# Side-chain recognition between an antibody Fv and a Halomarina UPF0058 family protein

The target, a UPF0058 family protein from Halomarina, possibly one domain of it: MRKRELVHVHALLARIRWYADDRGDLPADALDEYDALGVAPTAVYRSKQAHEEAVITLTESLASAVEDTEPTDERSPSHDDQAASAQGD

The starting Fv: VH: QVQLVQSGAEVKKPGASVKLSCKASGYTSLGYEMHWVRQAPGQSLEWLGWIELLEGHKQYSQKFQDRVTITRDTSARTSYMELSSLRSGDTAVYFCARIPPGSYEGGFAYWGKGTLVTVSS VL: DIQMTQSPDSLAVSLGERATINCKSSQSLFHSLLGVNFLAWYQQKPGQPPKVLIYWASRRASGVPDRFSASGSGTDFTLTISSLQAADVAVYYCHQGYSDPNTFGQGTKVEIK

In silico complex, binder last:
Amino acid sequence: MRKRELVHVHALLARIRWYADDRGDLPADALDEYDALGVAPTAVYRSKQAHEEAVITLTESLASAVEDTEPTDERSPSHDDQAASAQGD
Amino acid sequence: QVQLVQSGAEVKKPGASVKLSCKASGYTSLGYEMHWVRQAPGQSLEWLGWIELLEGHKQYSQKFQDRVTITRDTSARTSYMELSSLRSGDTAVYFCARIPPGSYEGGFAYWGKGTLVTVSS
Amino acid sequence: DIQMTQSPDSLAVSLGERATINCKSSQSLFHSLLGVNFLAWYQQKPGQPPKVLIYWASRRASGVPDRFSASGSGTDFTLTISSLQAADVAVYYCHQGYSDPNTFGQGTKVEIK
């Protein structure tokens, strides 16, 4: 994958993280490992390898948060969970 | 908990240099940008530049690039800002400020208390 | 450079009334890839550093009371204090982080009428 494409994937994952965080769907420490890397999606000055590590870590952190058992039925009914739209804003 | 601890007040004469420090402490990555911003008495905030402590990437305000040098000591978790050829218009409070960890790059969530630099004859 | 213009320069509001501050940027602050505006609002009291209230144009920072809200996109942004309290007397700044150099509005002083 080219670096430019990887940075776009990183930005997409950051939007998904942000959307999930706004809904209260993330445990408080879910992203600690990702945040510790210090690689923002806008940090184009970081290496391709740094963005690769950030993408993998963020993906694994988000996947782990989803794999936890679904909370009791306190979810908002405004979205279909089967379609799981992650675009926030 | 992130804290930014800045060095103490300085009094300088015109033409001198000043070197200020800002130490990041608490549970946070060194890779996020640390910004230097000043505020002259009764005036708005003015951006000087940024550095990230992990690899040393930096940017300077074009207005100040001939007089400002921003450096780091990664092991000390510290940024330094040196301003040379001081003049009375450089009298200000100098802040360091940090973008929050993670992908929440919306604003400076963490600020030092500021360092007063007074330039007087 | 992106110029940031606030209005008004000062504002006197009675306790419990609404205060509204506007900020206009000379260029769009919308980041198309991340889908956010790189606009923040800060409160500053005398002798203190600025304190972030709002980031990404509309999101309240942690610990900021609900009476603070903000909106806007592109070049036009608004900060609203729905019911002014004595603790809200301060100078307020907007800030763009979209491009270097980062720039700030000239500030709006909010006072009790």
């Amino acid at each position: 994958m080219r670096k430019r494409e990887l940075v776009h994937v990183h930005a997409l994952l950051a939007r998904i993280r942000w959307y999930a965080d706004d809904r209260g769907d993330l445990p408080a420490d879910a992203l600690d490992e990702y945040d510790a890397l210090g690689v923002a999606p806008t940090a184009v000055y970081r290496s391709k390898q740094a963005h690769e590590e950030a993408v993998i870590t963020l993906t694994e952190s988000l996947a782990s948060a989803v794999e936890d058992t679904e909370p009791t039925d306190e979810r908002s009914p405004s979205h279909d969970d089967q379609a799981a739209s992650a675009q926030g804003d | 908990q992130v804290q930014l601890v800045q060095s103490g007040a300085e009094v300088k004469k015109p033409g001198a240099s000043v070197k200020l420090s800002c130490k990041a402490s608490g549970y946070t990555s060194l890779g996020y940008e640390m910004h230097w911003v000043r505020q002259a008495p009764g005036q708005s905030l003015e951006w000087l530049g940024w550095i990230e402590l992990l690899e040393g990437h930096k940017q300077y305000s074009q207005k100040f690039q001939d007089r400002v040098t921003i450096t780091r000591d990664t092991s000390a978790r510290t940024s330094y800002m040196e301003l040379s050829s001081l003049r009375s218009g450089d009298t200000a409070v100098y802040f360091c400020a940090r973008i929050p960890p993670g992908s929440y790059e919306g604003g400076f969530a963490y600020w030092g208390k500021g360092t007063l630099v007074t330039v007087s004859s | 450079d992106i110029q940031m213009t606030q209005s008004p320069d000062s504002l006197a509001v009675s306790l419990g009334e609404r205060a509204t501050i506007n900020c206009k940027s000379s260029q769009s602050l919308f980041h198309s890839l991340l889908g956010v505006n790189f606009l923040a609002w800060y409160q500053q009291k005398p002798g203190q550093p600025p304190k972030v209230l709002i980031y990404w144009a509309s999101r309240r920072a942690s610990g900021v009371p609900d009476r603070f809200s903000a909106s806007g996109s592109g070049t036009d942004f608004t900060l609203t204090i729905s019911s002014l309290q004595a603790a809200d007397v301060a100078v307020y700044y907007c800030h763009q982080g979209y491009s270097d150099p980062n720039t700030f509005g000239q500030g709006t002083k909010v006072e009790i009428k």

Heavy-chain loops meet the target from Asp35 to Arg46, where a helix gives way to a loop. Light-chain loops mainly cover a helical surface from target His8 to Asp22. Numbering is sequential along each chain, without an antibody numbering scheme.

All structures and effects are computed, and none is measured in the laboratory. Each variant is made from and compared with the reference, the best design up to that point.

## Heavy-chain Trp50→Tyr

Trp50, in CDR-H2, packs against target Tyr45. The substitution is predicted to reduce affinity greatly. No reliable binding arrangement emerges, which suggests that the smaller phenol cannot replace the broad indole surface.

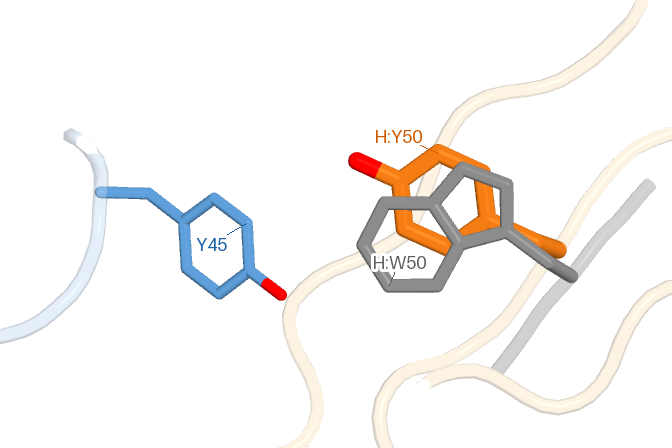
Heavy-chain Trp50→Tyr beside target Tyr45, with the old side chain gray, the new one orange and the target's residues blue. In every panel, a dashed line is a polar contact in that particular model; the description keeps to bonds found in a majority of the models.

## Light-chain Arg59→His

Arg59, in CDR-L2, forms a salt bridge with target Asp22. The modelled interface becomes neither stronger nor weaker. Histidine instead packs against and hydrogen-bonds to target Trp18, perhaps compensating for the lost charge pair.

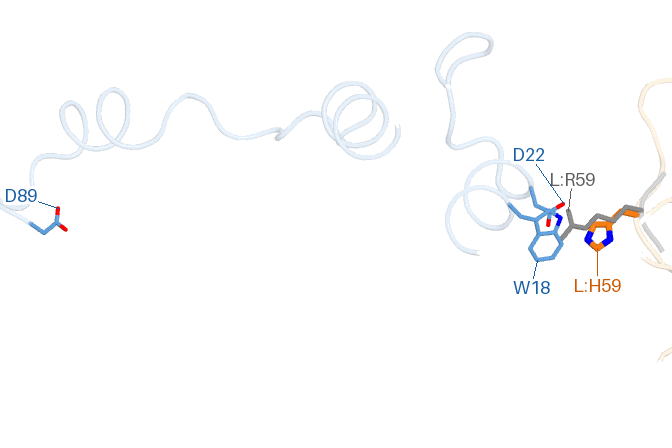
Light-chain Arg59→His with target Trp18, Asp22 and Asp89.

## Heavy-chain Gly31→Leu

Gly31, in CDR-H1, hydrogen-bonds through its backbone to target Arg46. Leucine strongly disfavors predicted binding. The complex cannot be placed with confidence; a bulky side chain may obstruct the close approach that glycine allows.

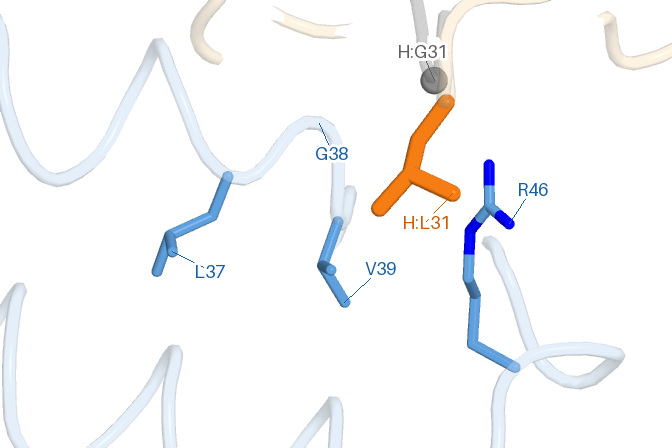
Heavy-chain Gly31→Leu, laid onto the earlier design's pose, with target Leu37, Gly38, Val39 and Arg46.

## Heavy-chain Glu33→Pro

Glu33, in CDR-H1, hydrogen-bonds to target Tyr45. With proline in place, predicted binding rises, and this variant becomes the reference.

Proline only grazes Tyr45, while a hydrogen bond to the backbone of target Asp35 passes from heavy-chain Tyr32 to Ser29. Proline may restrain the loop usefully, or the glutamate may have cost more to desolvate than its hydrogen bond repaid.

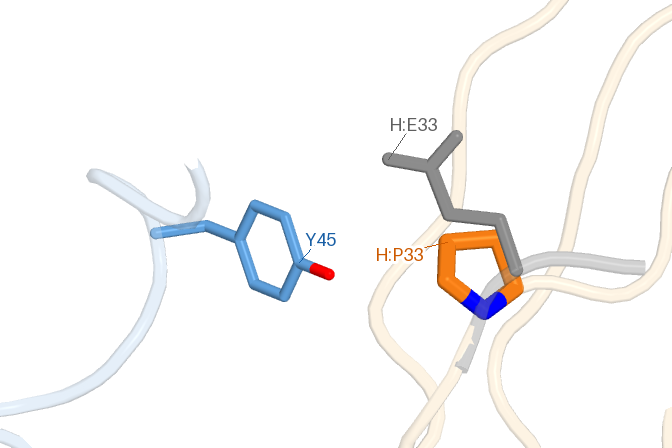
Heavy-chain Glu33→Pro beside target Tyr45.

## Heavy-chain Gly31→Ser and light-chain Leu33→Ile

Gly31 bonds to target Arg46. Leu33, in CDR-L1, packs against target His8 and Ala11 and makes a backbone hydrogen bond to Arg15. The pair is predicted to be a large impairment.

Isoleucine keeps those contacts, but serine rests against target Gly38 without the Arg46 bond. The Fv shifts, losing heavy-chain Glu52 packing and the Glu55 salt bridge at Arg46, along with the Ser29 bond to target Asp35. Serine is the likelier cause, although it is not tested alone.

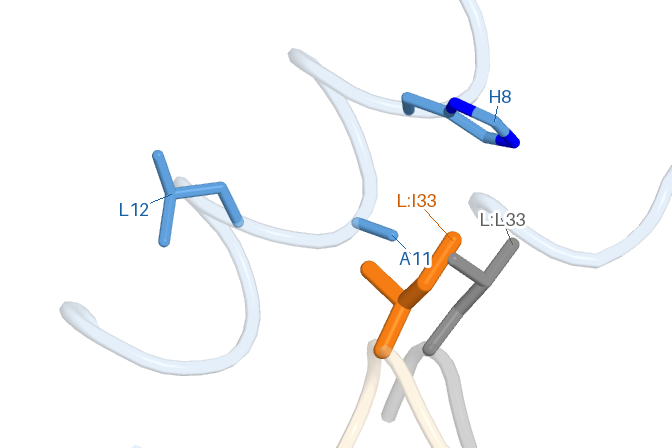
Light-chain Leu33→Ile with target His8, Ala11 and Leu12.

## Heavy-chain His57→Phe

His57, in CDR-H2, packs against target Tyr45 and hydrogen-bonds to its backbone. The variant's predicted binding is about indistinguishable from that of the reference. In a shifted pose, phenylalanine packs against both Tyr45 and Arg46, so ring contact apparently can stand in for the hydrogen bond.

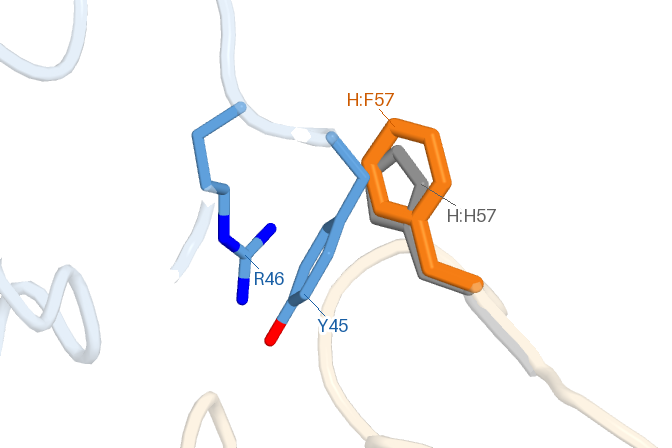
Heavy-chain His57→Phe with target Tyr45 and Arg46, the old binder laid onto the new pose.

## Light-chain Arg59→Lys

Arg59 pairs with target Asp22. The substitution is neutral with respect to predicted affinity. Lysine retains the salt bridge, suggesting that arginine's particular geometry is unnecessary.

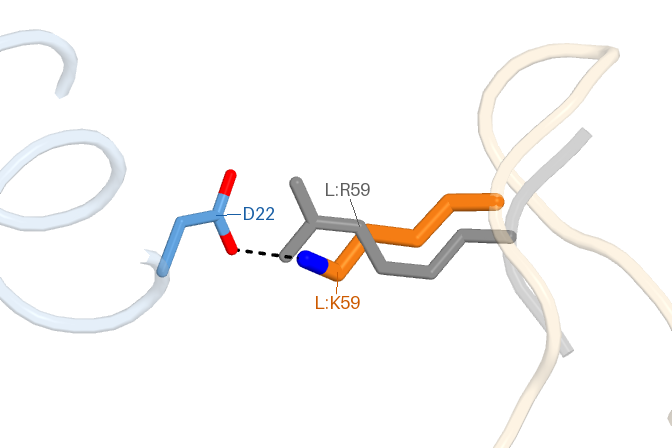
Light-chain Arg59→Lys beside target Asp22.

## Heavy-chain His57→Asp

His57 holds target Tyr45 by packing and by a hydrogen bond. Under aspartate, the interface is expected to become much weaker. The computation finds no dependable pose. Aspartate lacks the ring shared by histidine and phenylalanine, and its charge may be unwelcome near heavy-chain Glu52 and Glu55.

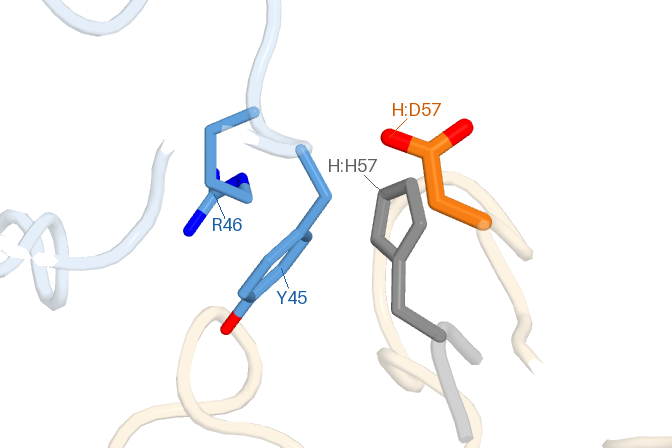
Heavy-chain His57→Asp with target Tyr45 and Arg46.

## Heavy-chain Pro101→Leu

Pro101, in CDR-H3, lies against target Asp35. Leucine has a neutral influence on predicted binding. It keeps that contact, and its extra bulk seems to add nothing beside an acidic residue.

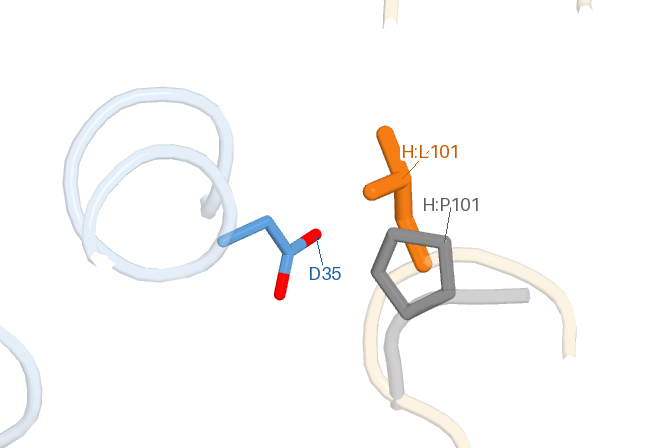
Heavy-chain Pro101→Leu beside target Asp35.

## Heavy-chain Leu54→Ala and Ile99→Glu

Leu54, in CDR-H2, brushes target Leu37 and Arg46, while Ile99, in CDR-H3, makes no persistent target contact. With both substitutions in place, predicted binding falls.

Neither new residue engages the target, and light-chain Leu34 loses its packing against target Pro41. The contacts do not explain the decline well, though a charge at position 99 might disturb the support for CDR-H3.

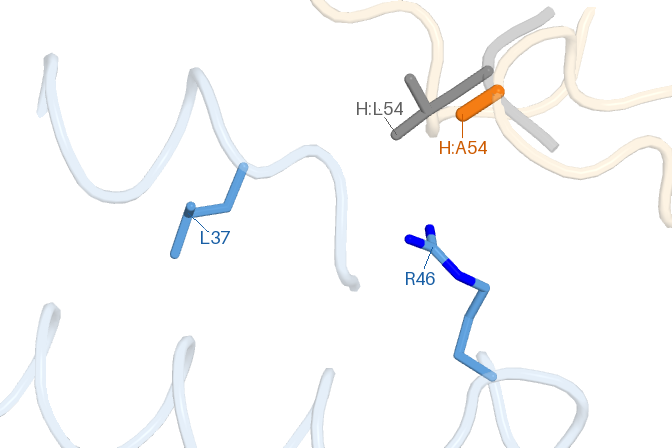
Heavy-chain Leu54→Ala with target Leu37 and Arg46.

## Heavy-chain Ser29→Met and Gly31→Ser

In CDR-H1, Ser29 hydrogen-bonds to the backbone of target Asp35, and Gly31 to target Arg46. The prediction for this pair is a severe impairment.

Methionine packs against target Ala36 and serine against Gly38. Both hydrogen bonds disappear, as does heavy-chain Glu52 packing on Arg46. The substitutions cannot be separated, but Arg46 contacts again weaken when position 31 carries serine.

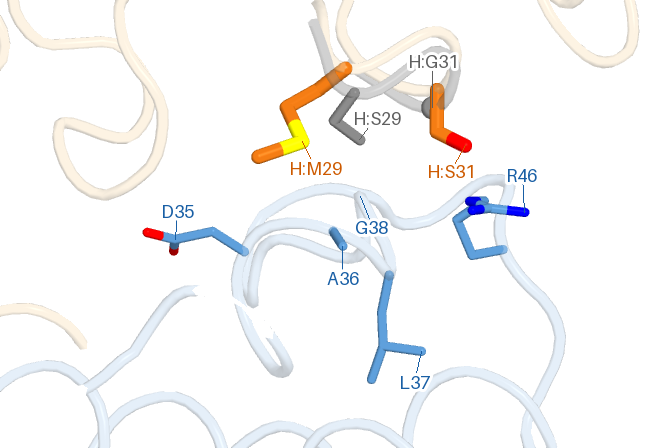
Heavy-chain Ser29→Met and Gly31→Ser with target Asp35, Ala36, Leu37, Gly38 and Arg46.

## Heavy-chain Trp50→Ile and light-chain Arg59→Thr

Trp50 packs against target Tyr45, and Arg59 pairs with target Asp22. The variant is predicted to bind far more loosely than the reference.

Neither replacement keeps a stable target contact, and the heavy-chain Gly31 bond to target Arg46 is lost. Given the result with tyrosine at position 50, removing the indole could suffice, but threonine may contribute.

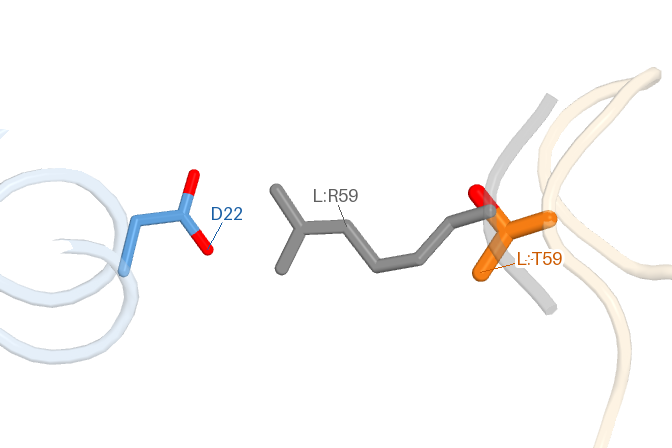
Light-chain Arg59→Thr beside target Asp22.

## Heavy-chain Tyr104→Pro and light-chain His31→Asn

In the reference, CDR-H3 Tyr104 packs against target Ala14, Trp18, Tyr34, Ala40 and Pro41 and hydrogen-bonds to Tyr34. His31, in CDR-L1, only skims target Thr42. Together the substitutions enhance predicted affinity, and the variant becomes the reference.

Proline packs against Ala40 alone, and asparagine has no lasting target contact. Target Thr42 gains a hydrogen bond from heavy-chain Glu105 and packs against light-chain Leu34 in place of Phe38. Light-chain Tyr55 gains a hydrogen bond to target Asp89, while Leu33 loses its bond to target Arg15. A smaller, stiffer CDR-H3 may let neighboring residues seat better, but neither substitution can be credited alone.

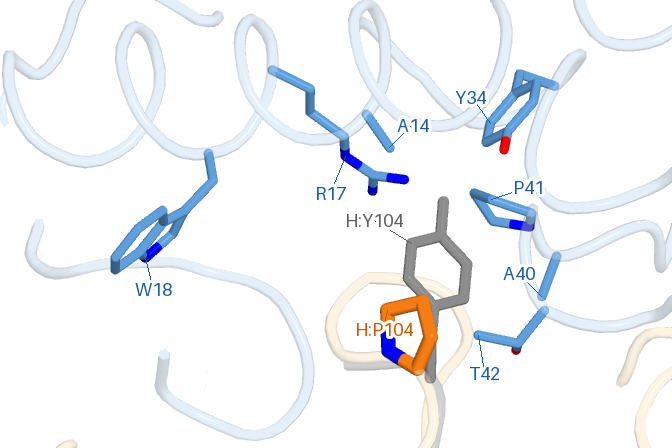
Heavy-chain Tyr104→Pro with target Ala14, Arg17, Trp18, Tyr34, Ala40, Pro41 and Thr42.

## Heavy-chain Pro101→Ser and Ser103→Thr

In CDR-H3, Pro101 packs against target Asp35, and Ser103 hydrogen-bonds to target Asp89. The computed interface stays about as strong.

Ser101 keeps the Asp35 contact and bonds to the side chain and backbone of Asp89, while Thr103 packs against target Ala86. With the light-chain Tyr55 bond also gone, Asp89 appears simply to exchange partners.

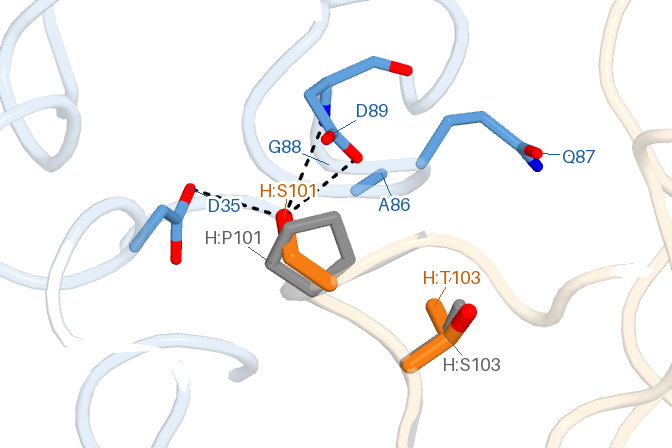
Heavy-chain Pro101→Ser and Ser103→Thr with target Asp35, Ala86, Gln87, Gly88 and Asp89.

## Heavy-chain Pro33→Glu and light-chain Arg59→Thr

Pro33 lightly touches target Tyr45, and Arg59 pairs with target Asp22. The combination strongly disfavors predicted binding.

Glutamate regains its hydrogen bond to Tyr45, but threonine holds no target residue, the pose moves, and light-chain Tyr55 releases target Asp89. The reversion probably surrenders the earlier gain from proline. Threonine, unlike lysine or histidine, also offers nothing in place of arginine's contact, though its share is unresolved.

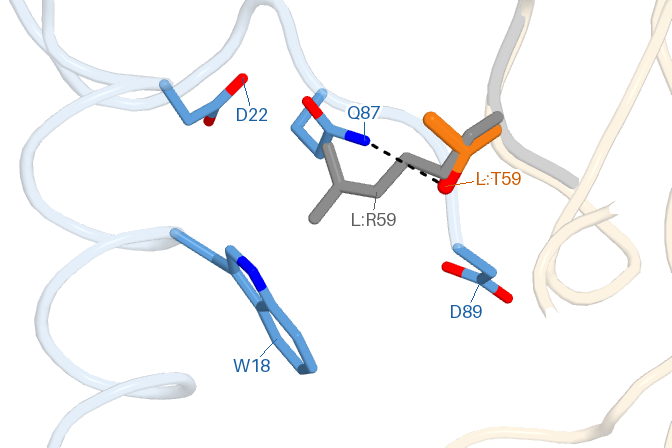
Light-chain Arg59→Thr with target Trp18, Asp22, Gln87 and Asp89.

## Light-chain Ala61→Thr

Ala61, in CDR-L2, makes glancing contact with target Gln87 and Gly88. With threonine in place, predicted binding stays level. The new residue has no regular target contact and the light-chain Tyr55 bond to target Asp89 lapses, suggesting that both interactions are peripheral.

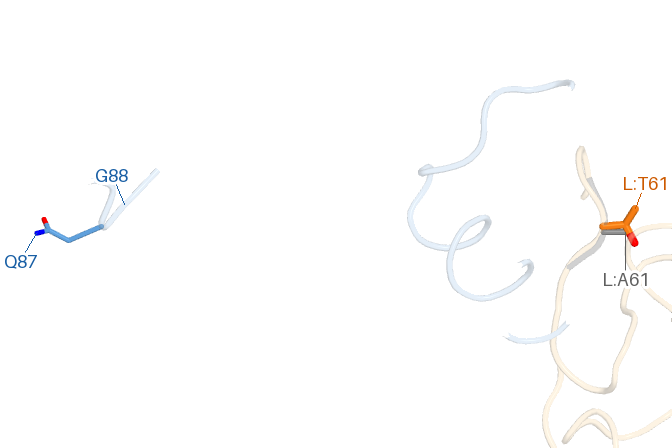
Light-chain Ala61→Thr with target Gln87 and Gly88.

## Heavy-chain Tyr32→Phe

Tyr32, in CDR-H1, packs against target Gly38 and Ala40. The substitution is predicted to make little difference. Phenylalanine preserves both contacts, although the pose shifts and light-chain Tyr55 again lets go of target Asp89. The hydroxyl at position 32 appears dispensable.

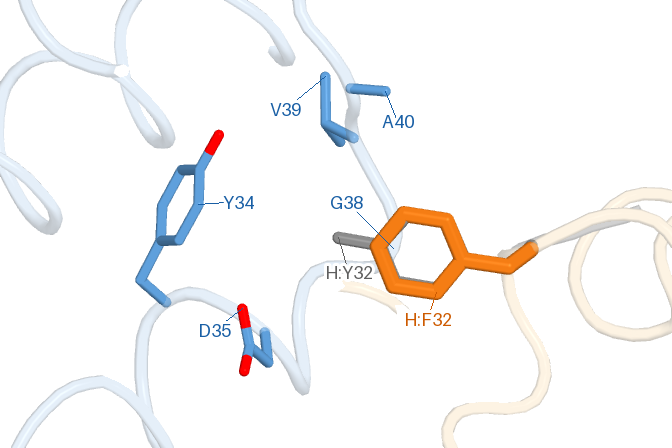
Heavy-chain Tyr32→Phe with target Tyr34, Asp35, Gly38, Val39 and Ala40.

## The resulting design

The best design overall carries heavy-chain Glu33→Pro and Tyr104→Pro with light-chain His31→Asn. It is predicted to bind far better than the starting Fv, through a confidently modelled interface.

Its sequence: VH: QVQLVQSGAEVKKPGASVKLSCKASGYTSLGYPMHWVRQAPGQSLEWLGWIELLEGHKQYSQKFQDRVTITRDTSARTSYMELSSLRSGDTAVYFCARIPPGSPEGGFAYWGKGTLVTVSS VL: DIQMTQSPDSLAVSLGERATINCKSSQSLFNSLLGVNFLAWYQQKPGQPPKVLIYWASRRASGVPDRFSASGSGTDFTLTISSLQAADVAVYYCHQGYSDPNTFGQGTKVEIK

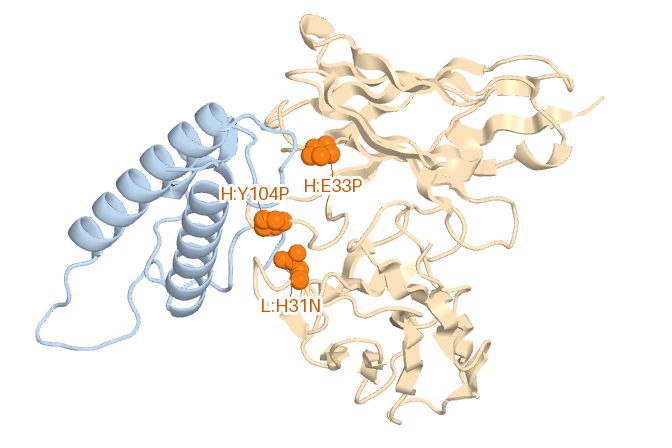
The final complex, with the target pale blue, the binder pale orange and the side chains that differ from the start as orange spheres.

## What the target asks of a binder

The predictions favor a close fit around target Tyr45 and Arg46. Tyr45 is best served by tryptophan at heavy-chain 50 and a ring, histidine or phenylalanine, at 57. Arg46 pairs with heavy-chain Glu52 and Glu55 and bonds to the backbone of Gly31. Nearby, heavy-chain Ser29 bonds to the target backbone, and either tyrosine or phenylalanine at 32 covers target Gly38 and Ala40.

Proline is favored over glutamate at heavy-chain 33. Proline at heavy-chain 104 is favored in combination with light-chain Asn31, even though it touches less of the target than tyrosine does.

On the helical side, light-chain Leu33, Leu34 and Trp56 provide nonpolar packing, and position 59 accepts arginine or lysine for target Asp22, or histidine for Trp18. Heavy-chain 101 is permissive, and rearranging contacts with the target's C-terminal tail brings no predicted gain.

The predictions argue against any side chain at heavy-chain 31, a smaller residue at 50 and aspartate at 57. Threonine at light-chain 59, methionine at heavy-chain 29 and the heavy-chain Ala54 and Glu99 pair also warrant caution, although they appear only in combined substitutions.